Q: The target is small ribosomal subunit protein uS17 from Legionella pneumophila subsp. pneumophila.

Target sequence: MSTNSESNARTMIGKVVSDKMDKTIVVMIERTVKHPKYGKIMKRRTKLHAHDENQVCRVGNTVKIRESRPLSKTKSWVLVEVIS

Starting nanobody, numbered sequentially like the target: QVQLVESGGGLVQAGGTLKLSCAASGSTDGISTMAWYRQAPGKQRELVASILSSGYTRYADSVKGRFTISKDNAENTLYLRMNSLKPEDTAVYYCKAVKLLRDGYASYWGQGTQVTVSS

A model of the two together, with the target as the first chain:
């Protein structure tokens, strides 16, 4: 039986594409998915809003973000780390 | 849950150097980032420098090359070395810590330390 008992927060790695909002970064997540109907490999891009309380990030950083309870209508992630 | 106490402020002549300290105590596990902010009279509080637990740093443009943020993880102490101080650096300097929680974050402030730079 596999365990799913780690925290309720999931993490994503993506690239910061905007840092112009106060304490908020926009992070682009790219993933590869198989089309459920046609089987073709596709890329999906999603923009997530994450909280950067101490404004550490710049556009172009690769970051790890973690899901949180909604911080605003569009922001439900927090910055964990800058990878590069 | 996290207490922050700043020290090391004072009066210094332009061109001088100060080193600020911020001692963190209490439930310090889970602190992801710490930072120095400052507030001059009549102005809004502004970020000066920030550091992630990994050591990644960022500086305000106005202090780049003059200020250095660092952290001693063994002592749970954040530092700001300020070189080539200018009268424009006069402000109350505040330490801030951000702790990641299971479902969000919490932030904590110190009460501040005064830095005054005379010409």
């Amino acid at each position: 039986m596999s365990t799913n008992s780690e925290s309720n927060a999931r993490t994503m790695i993506g690239k910061v594409v905007s840092d112009k909002m106060d304490k908020t970064i926009v992070v682009m997540i790219e993933r590869t998915v198989k089309h459920p109907k046609y089987g073709k490999i596709m890329k999906r891009r999603t923009k997530l809003h994450a909280h950067d309380e101490n404004q550490v990030c710049r556009v172009g950083n690769t970051v790890k973000i973690r899901e949180s309870r909604p911080l605003s209508k569009t922001k439900s992630w927090v910055l964990v780390e800058v990878i590069s | 849950q996290v207490q922050l106490v700043e020290s090391g402020g004072g009066l210094v002549q332009a061109g001088g150097t100060l080193k600020l300290s911020c001692a963190a105590s209490g439930s310090t596990d889970g602190i992801s980032t710490m930072a120095w902010y400052r507030q001059a009279p009549g102005k809004q509080r502004e970020l000066v420098a920030s550091i992630l637990s990994s050591g990644y740093t960022r500086y305000a443009d106005s202090v780049k090359g003059r200020f250095t943020i660092s952290k001693d993880n063994a002592e749970n102490t954040l530092y700001l070395r300020m070189n080539s101080l200018k009268p424009e650096d006069t402000a109350v300097y505040y330490c801030k810590a951000v702790k990641l929680l299971r479902d969000g974050y919490a932030s904590y402030w110190g009460q501040g330390t005064q830095v005054t730079v005379s010409s």

A: The structures and binding effects discussed here are computed, not measured.

Q: If the starting design, our first reference, acquires T33S/Y56F/K96N, which way would predicted binding move?

A: Probably nowhere, so the reference stays. Ser33 in CDR1 keeps a hydrogen bond to target Asn54 but loses its packing. Phe56 in CDR2 still rests against target Val56 and Val82, without the hydroxyl that bonded to target Asn61. In CDR3, Asn96 trades a salt bridge with target Glu53 for a hydrogen bond to Asn54, and removes a positive charge near target Lys23. Gains and losses may cancel.

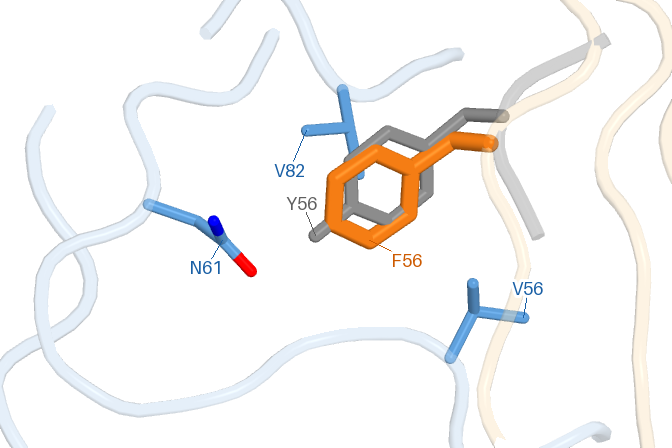
Y56F beside target Val56, Asn61 and Val82, with the old side chain gray, the new one orange and target residues blue. In every panel, a dashed line is a polar contact in that particular model; only those that persist from model to model count as bonds in the text.

Q: After T33S/K96N/Y105D, is the nanobody expected to bind more or less avidly?

A: Less avidly, it seems. Ser33 and Asn96 behave as before. Tyr105 in CDR3 hydrogen-bonded to target His51 and packed against His51, Glu53 and Leu71, whereas the short aspartate only grazes target His51 and Val78. Losing the ring and placing an acid near Glu53 is the likely cost, though this variant does not isolate it.

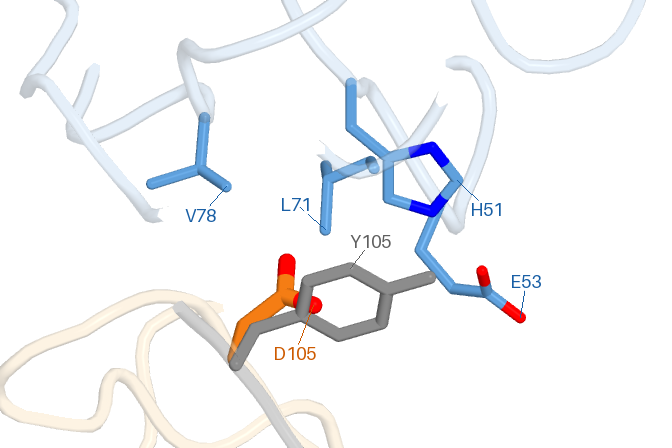
Y105D with target His51, Glu53, Leu71 and Val78.

Q: Following Y59Q/D103T/Y105G, how does predicted binding compare with the reference?

A: It is far worse, with no reliable bound structure. Tyr59 in CDR2 only brushed target Arg58, but Asp103 in CDR3 had a salt bridge and a hydrogen bond with target Arg69. Threonine cannot form that salt bridge, and glycine strips away the Tyr105 ring, so CDR3 may lose two supports at once.

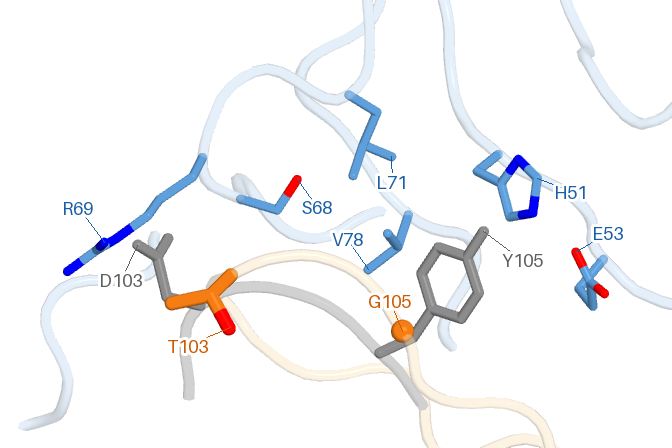
D103T and Y105G laid onto the earlier pose, near target His51, Glu53, Arg69 and Leu71.

Q: Is L52G predicted to strengthen or weaken binding?

A: To strengthen it, and this variant becomes the reference. Leu52 in CDR2 packed against target Val56, Glu81 and Val82, while glycine hardly reaches Val56. Nearby, binder Thr33 gains a backbone hydrogen bond to target Asn54, and binder Ser54 bonds to the backbone of target Val82. Binder Tyr56 shifts its packing from target Val56 to Asn61, and binder Tyr37 loses a bond to target Glu53. Removing bulk plausibly lets the loops settle better.

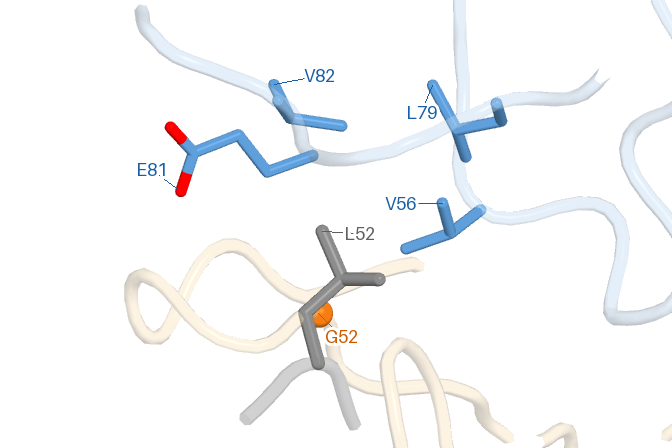
L52G with target Val56, Leu79, Glu81 and Val82.

Q: Before I order Y56F on that background, is it expected to hurt binding?

A: No, it is essentially neutral, and the reference stands. Phenylalanine loses the hydrogen bond to target Asn61 but still packs against Asn61 and Val82, suggesting that the hydroxyl adds little.

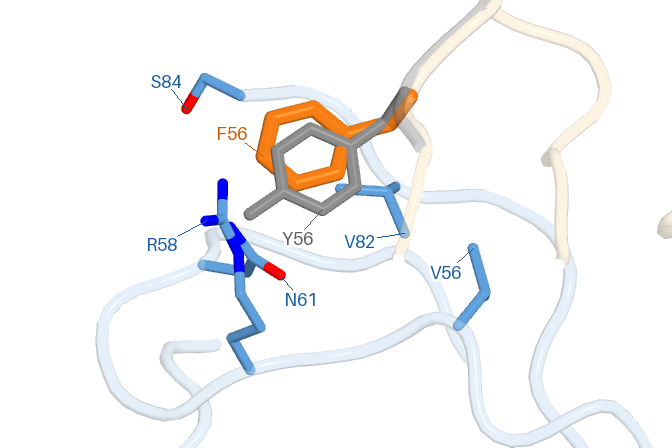
Y56F with target Val56, Arg58, Asn61, Val82 and Ser84.

Q: Suppose the reference acquires S107H. Where would predicted binding go?

A: Sharply downward, with no dependable pose. Ser107 in CDR3 made only glancing contact with target Glu53, so the contacts do not explain the drop. Histidine might disturb the loop's shape.

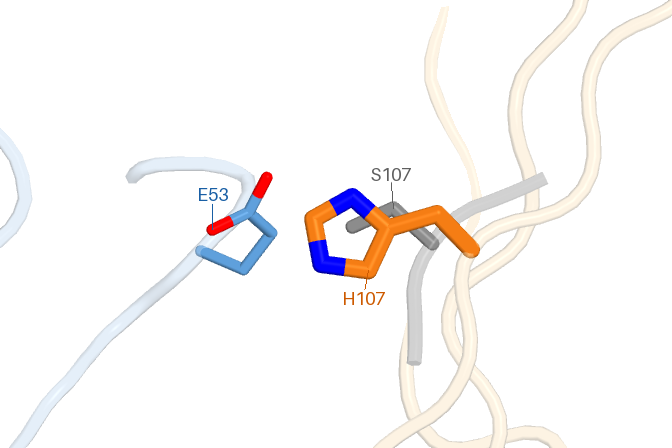
S107H beside target Glu53.

Q: With S32Q/S50R/R102L, is modelled binding more or less avid?

A: Much less avid, and the binding mode becomes uncertain. Ser32 in CDR1 only skimmed target Leu79 and Val80, while Arg102 in CDR3 had a salt bridge with target Glu6 that leucine cannot make. Ser50 in CDR2 bonded to the backbone of target Asn54 and sat against Asn54 and Val56. Arginine may be too large for that spot, but any of the swaps could contribute.

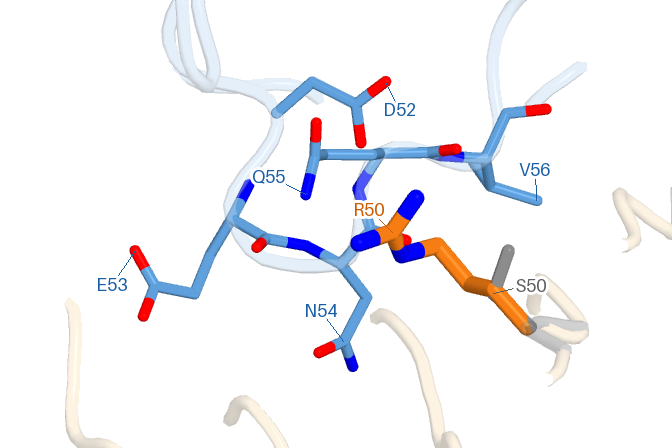
S50R laid onto the earlier pose, near target Asn54, Gln55 and Val56.

Q: How does S32F/Y56H/R102Y compare with the reference in predicted binding?

A: It is far worse, despite some new contacts. Phe32 packs against target Leu79 and Val80, and His56 keeps the bond to target Asn61 while adding one to the backbone of target Val56. However, Tyr102 gives up the salt bridge with target Glu6, binder Thr33 loses its backbone bond to target Asn54, and binder Leu100 leaves target Arg66. The larger residue at 32 may displace its neighbors, though no swap is isolated.

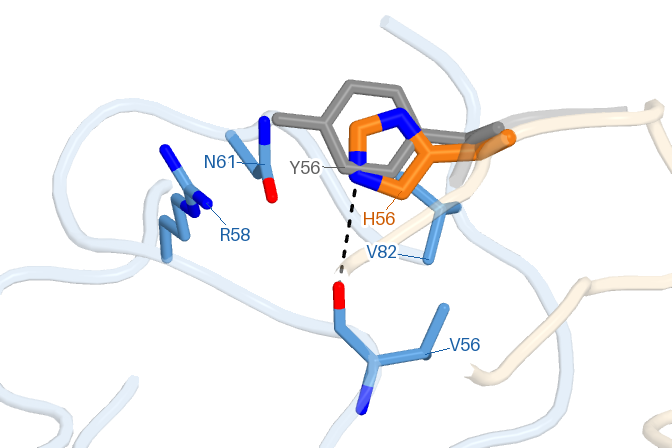
Y56H with target Val56, Arg58, Asn61 and Val82.

Q: Is S32R/L101D/D103L predicted to strengthen or weaken binding?

A: To weaken it greatly, leaving no trustworthy pose. Leu101 in CDR3 bonded to target Arg66 through its backbone, which aspartate could in principle do too. Leucine at 103 has no polar side chain to offer target Arg69, and Ser32 is again enlarged. Their separate effects are unknown.

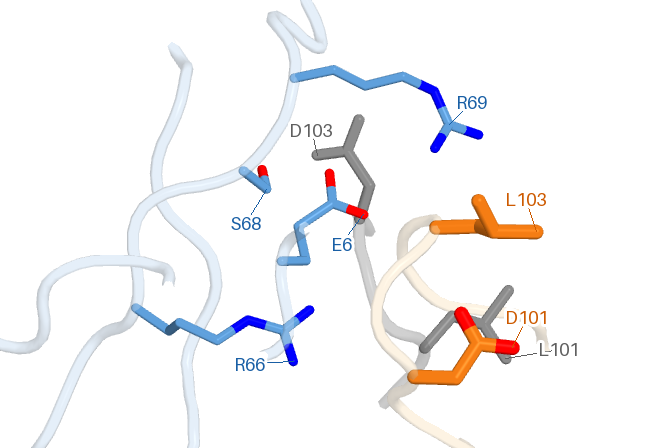
D103L and L101D with target Glu6, Arg66, Ser68 and Arg69.

Q: Before M34L/R58Q/S107R goes on the order sheet, do the predictions say it hurts?

A: Yes, binding suffers badly. Binder Arg58 in CDR2 had a salt bridge with target Asp19 and a bond to the backbone of target Cys57, despite lying near the target's own Arg58. Glutamine keeps only the packing against target Val56. In CDR1, Leu34 loses methionine's faint contact with target Asn54, and Thr33 lets go of that residue entirely. A new salt bridge from Arg107 to target Glu53 apparently cannot compensate.

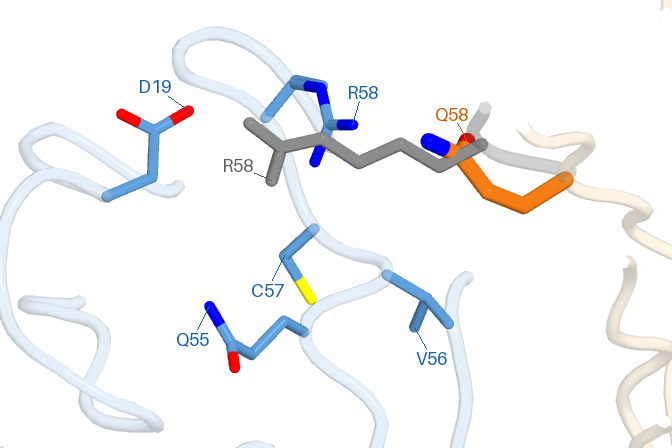
R58Q with target Asp19, Val56, Cys57 and Arg58.

Q: If the reference took on R58H/L100H/Y105R, which direction would computed binding move?

A: Far downward, most likely, and no convincing complex emerges. Histidine at 58 is shorter and mostly uncharged, a poor partner for target Asp19. Leu100 in CDR3 lay against target Arg66 and Val80, where a polar ring may fit less well, and the aromatic contact with target His51 and Leu71 goes with Tyr105. The blame cannot be divided.

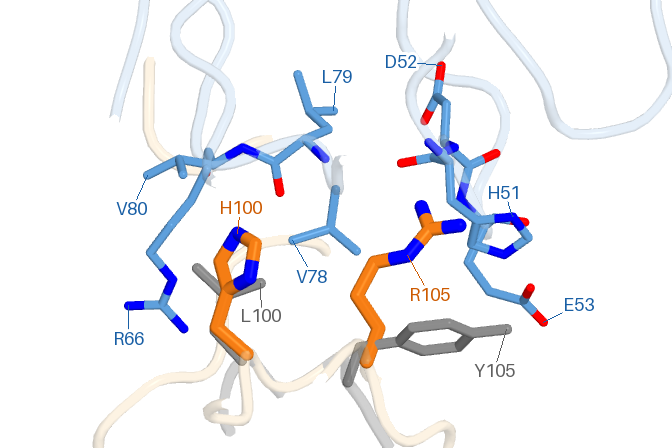
Y105R and L100H laid onto the earlier pose, near target His51, Glu53, Arg66 and Val80.

Q: After T33S alone, is binding expected to be more or less avid?

A: Apparently neither, so the reference is kept. Serine preserves the backbone and side-chain hydrogen bonds to target Asn54, along with the packing. Threonine's methyl group seems dispensable.

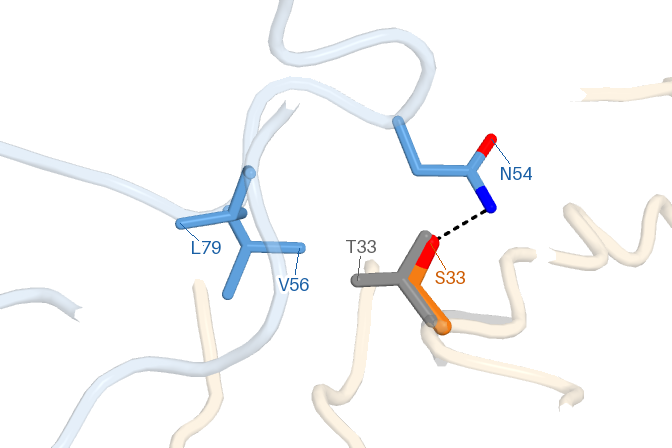
T33S with target Asn54, Val56 and Leu79.

Q: Following Y105R alone, how does predicted binding compare?

A: It is worse than the reference. Arginine keeps the hydrogen bond and packing with target His51 and gains a salt bridge with Glu53. But it no longer packs against target Leu71 or Glu53, and binder Asp103 loses its hydrogen bonds to target Arg69. As with aspartate and glycine here, the missing ring is a plausible cause: it may both cover this patch and position the loop.

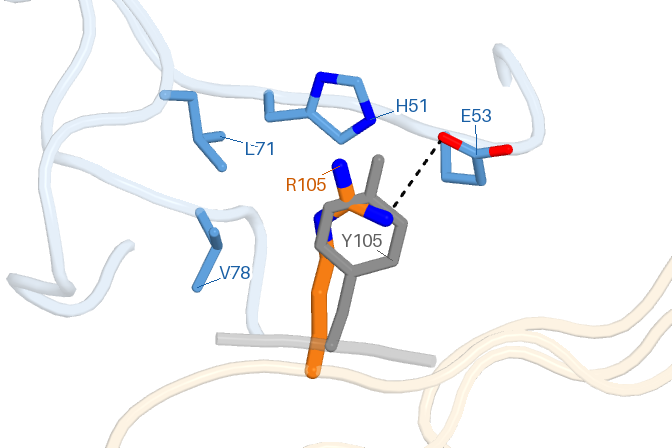
Y105R with target His51, Glu53, Leu71 and Val78.

Q: Is S32T/G104K/Y105R predicted to strengthen or weaken binding?

A: To weaken it severely, with no settled pose. Y105R was already costly, and the other swaps seem to add to that. Gly104 in CDR3 lay lightly against target Arg66, Ser68 and Val78, so lysine brings bulk and positive charge beside an arginine. Threonine also enlarges position 32, near target Leu79 and Val80.

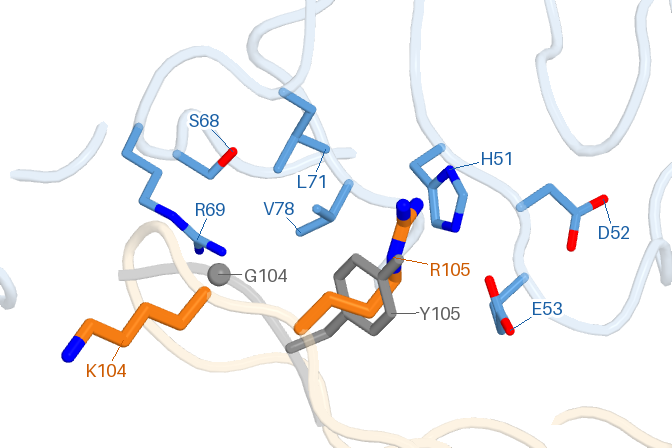
Y105R and G104K laid onto the earlier pose, near target His51, Ser68, Leu71 and Val78.

Q: If I order D103T by itself, should I expect binding to suffer?

A: No, it is predicted to be about neutral, and the reference stays. Threonine still packs against target Arg69 and bonds to its backbone. The bond from this residue's own backbone is lost, while binder Gly104 gains one to target Ser68. Negative charge seems unnecessary here, which shifts suspicion for the Y59Q/D103T/Y105G result toward its other swaps, although that variant still had Leu52.

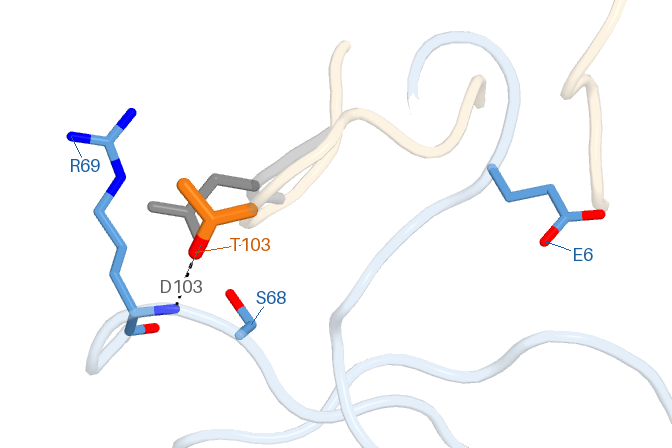
D103T with target Glu6, Ser68 and Arg69.

Q: Were the reference to acquire I51M, which way would predicted binding move?

A: It probably stays flat, and the swap is not kept. At this CDR2 position both hydrophobic side chains scarcely meet target Val56, so little changes at the interface.

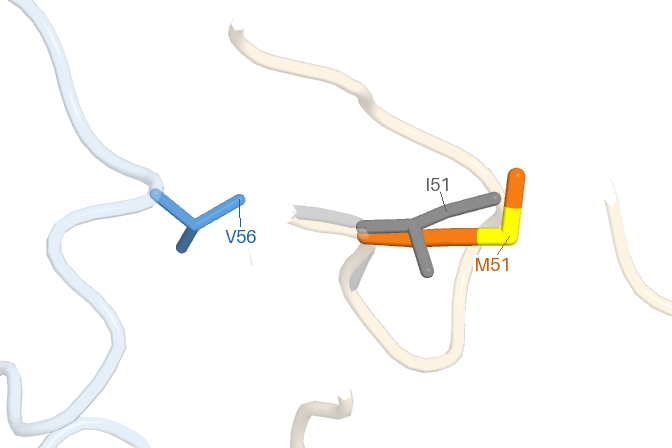
I51M beside target Val56.

Q: After L101R, is modelled binding more or less avid?

A: It looks unchanged, as is the reference. The hydrogen bond to target Arg66 comes from the binder's backbone and survives, which probably explains why such a different side chain is tolerated.

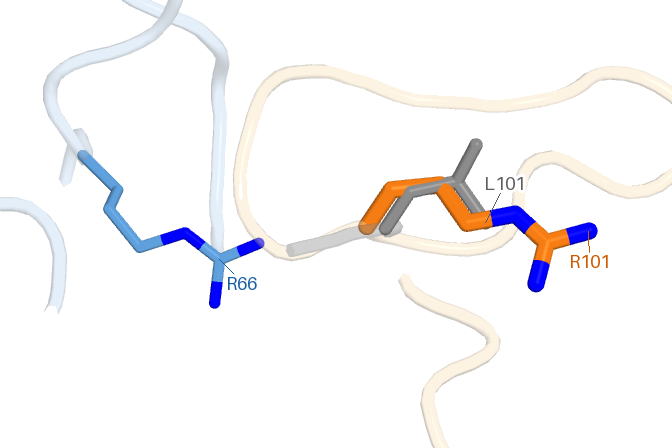
L101R beside target Arg66.

Q: How does S32F/G52L/R58Y compare with the reference in predicted binding?

A: It is far worse, and the nanobody docks differently. Phe32 now lies against target Ile13 and Gly14, Leu52 against target Lys15, and Tyr58 against target Val59 and Gly60, bonding to the Val59 backbone. Reversing the helpful L52G swap, enlarging Ser32 and losing the salt bridge to target Asp19 may together disfavor the earlier pose.

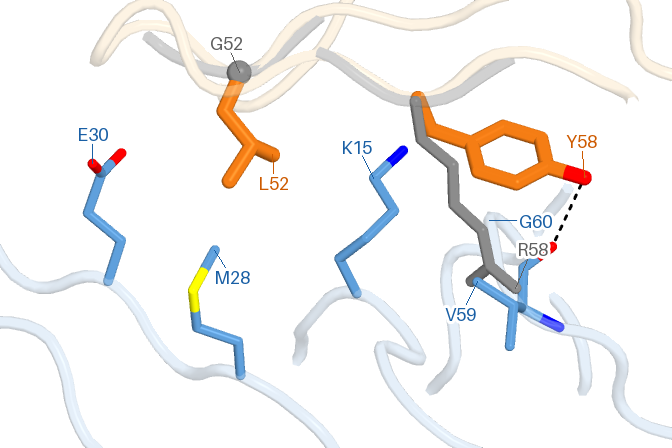
R58Y and G52L, with the old binder laid onto the new pose, near target Lys15, Val59 and Gly60.

Q: Is Y59G/V98N/D103Q predicted to strengthen or weaken binding?

A: To strengthen it, so this variant becomes the reference. Gly59 drops a marginal contact with target Arg58. Asn98 in CDR3 packs against target Glu53 as valine did, and Gln103 keeps the hydrogen bonds to target Arg69 without the packing. Binder Thr33, Arg102 and Tyr105 also lose some packing. The contacts do not explain the gain, and no single swap can be credited.

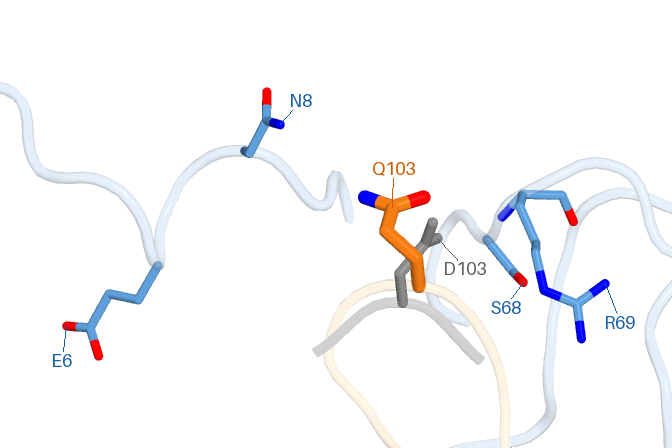
D103Q with target Glu6, Asn8, Ser68 and Arg69.

Q: Which design is best overall?

A: The one carrying L52G/Y59G/V98N/D103Q. Its predicted binding is far better than the starting design's, and its interface is modelled with confidence.

Final sequence: QVQLVESGGGLVQAGGTLKLSCAASGSTDGISTMAWYRQAPGKQRELVASIGSSGYTRGADSVKGRFTISKDNAENTLYLRMNSLKPEDTAVYYCKANKLLRQGYASYWGQGTQVTVSS

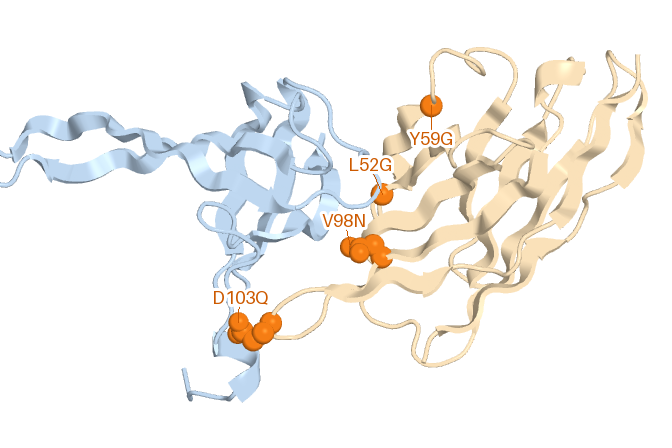
The whole final complex, with the target pale blue, the binder pale orange and side chains that differ from the start as orange spheres.

Q: What does this target want from a binder?

A: The predictions favor small hydroxyl-bearing residues at binder positions 33 and 50, which join framework Tyr37 in hydrogen bonding to target Asn54. In CDR2 they prefer glycine to leucine at 52 and accept tyrosine or phenylalanine at 56, against target Asn61 and Val82. Arginine at 58 reaches target Asp19 and Cys57, and is worth keeping, though it was only replaced alongside other swaps.

In CDR3 they favor tyrosine at 105 against target His51 and Leu71. The best design also keeps Lys96 paired with target Glu53 and Leu100 against target Arg66, Val78 and Val80. Position 101 binds through its backbone and accepts leucine or arginine, while 103 suits a polar residue that can bond to the backbone of target Arg69, charged or not.

The clearest things to avoid are histidine at 107 and trading the Tyr105 ring for a charge. Larger residues at 32, 50 and 104 also look risky, although that evidence comes only from combined swaps.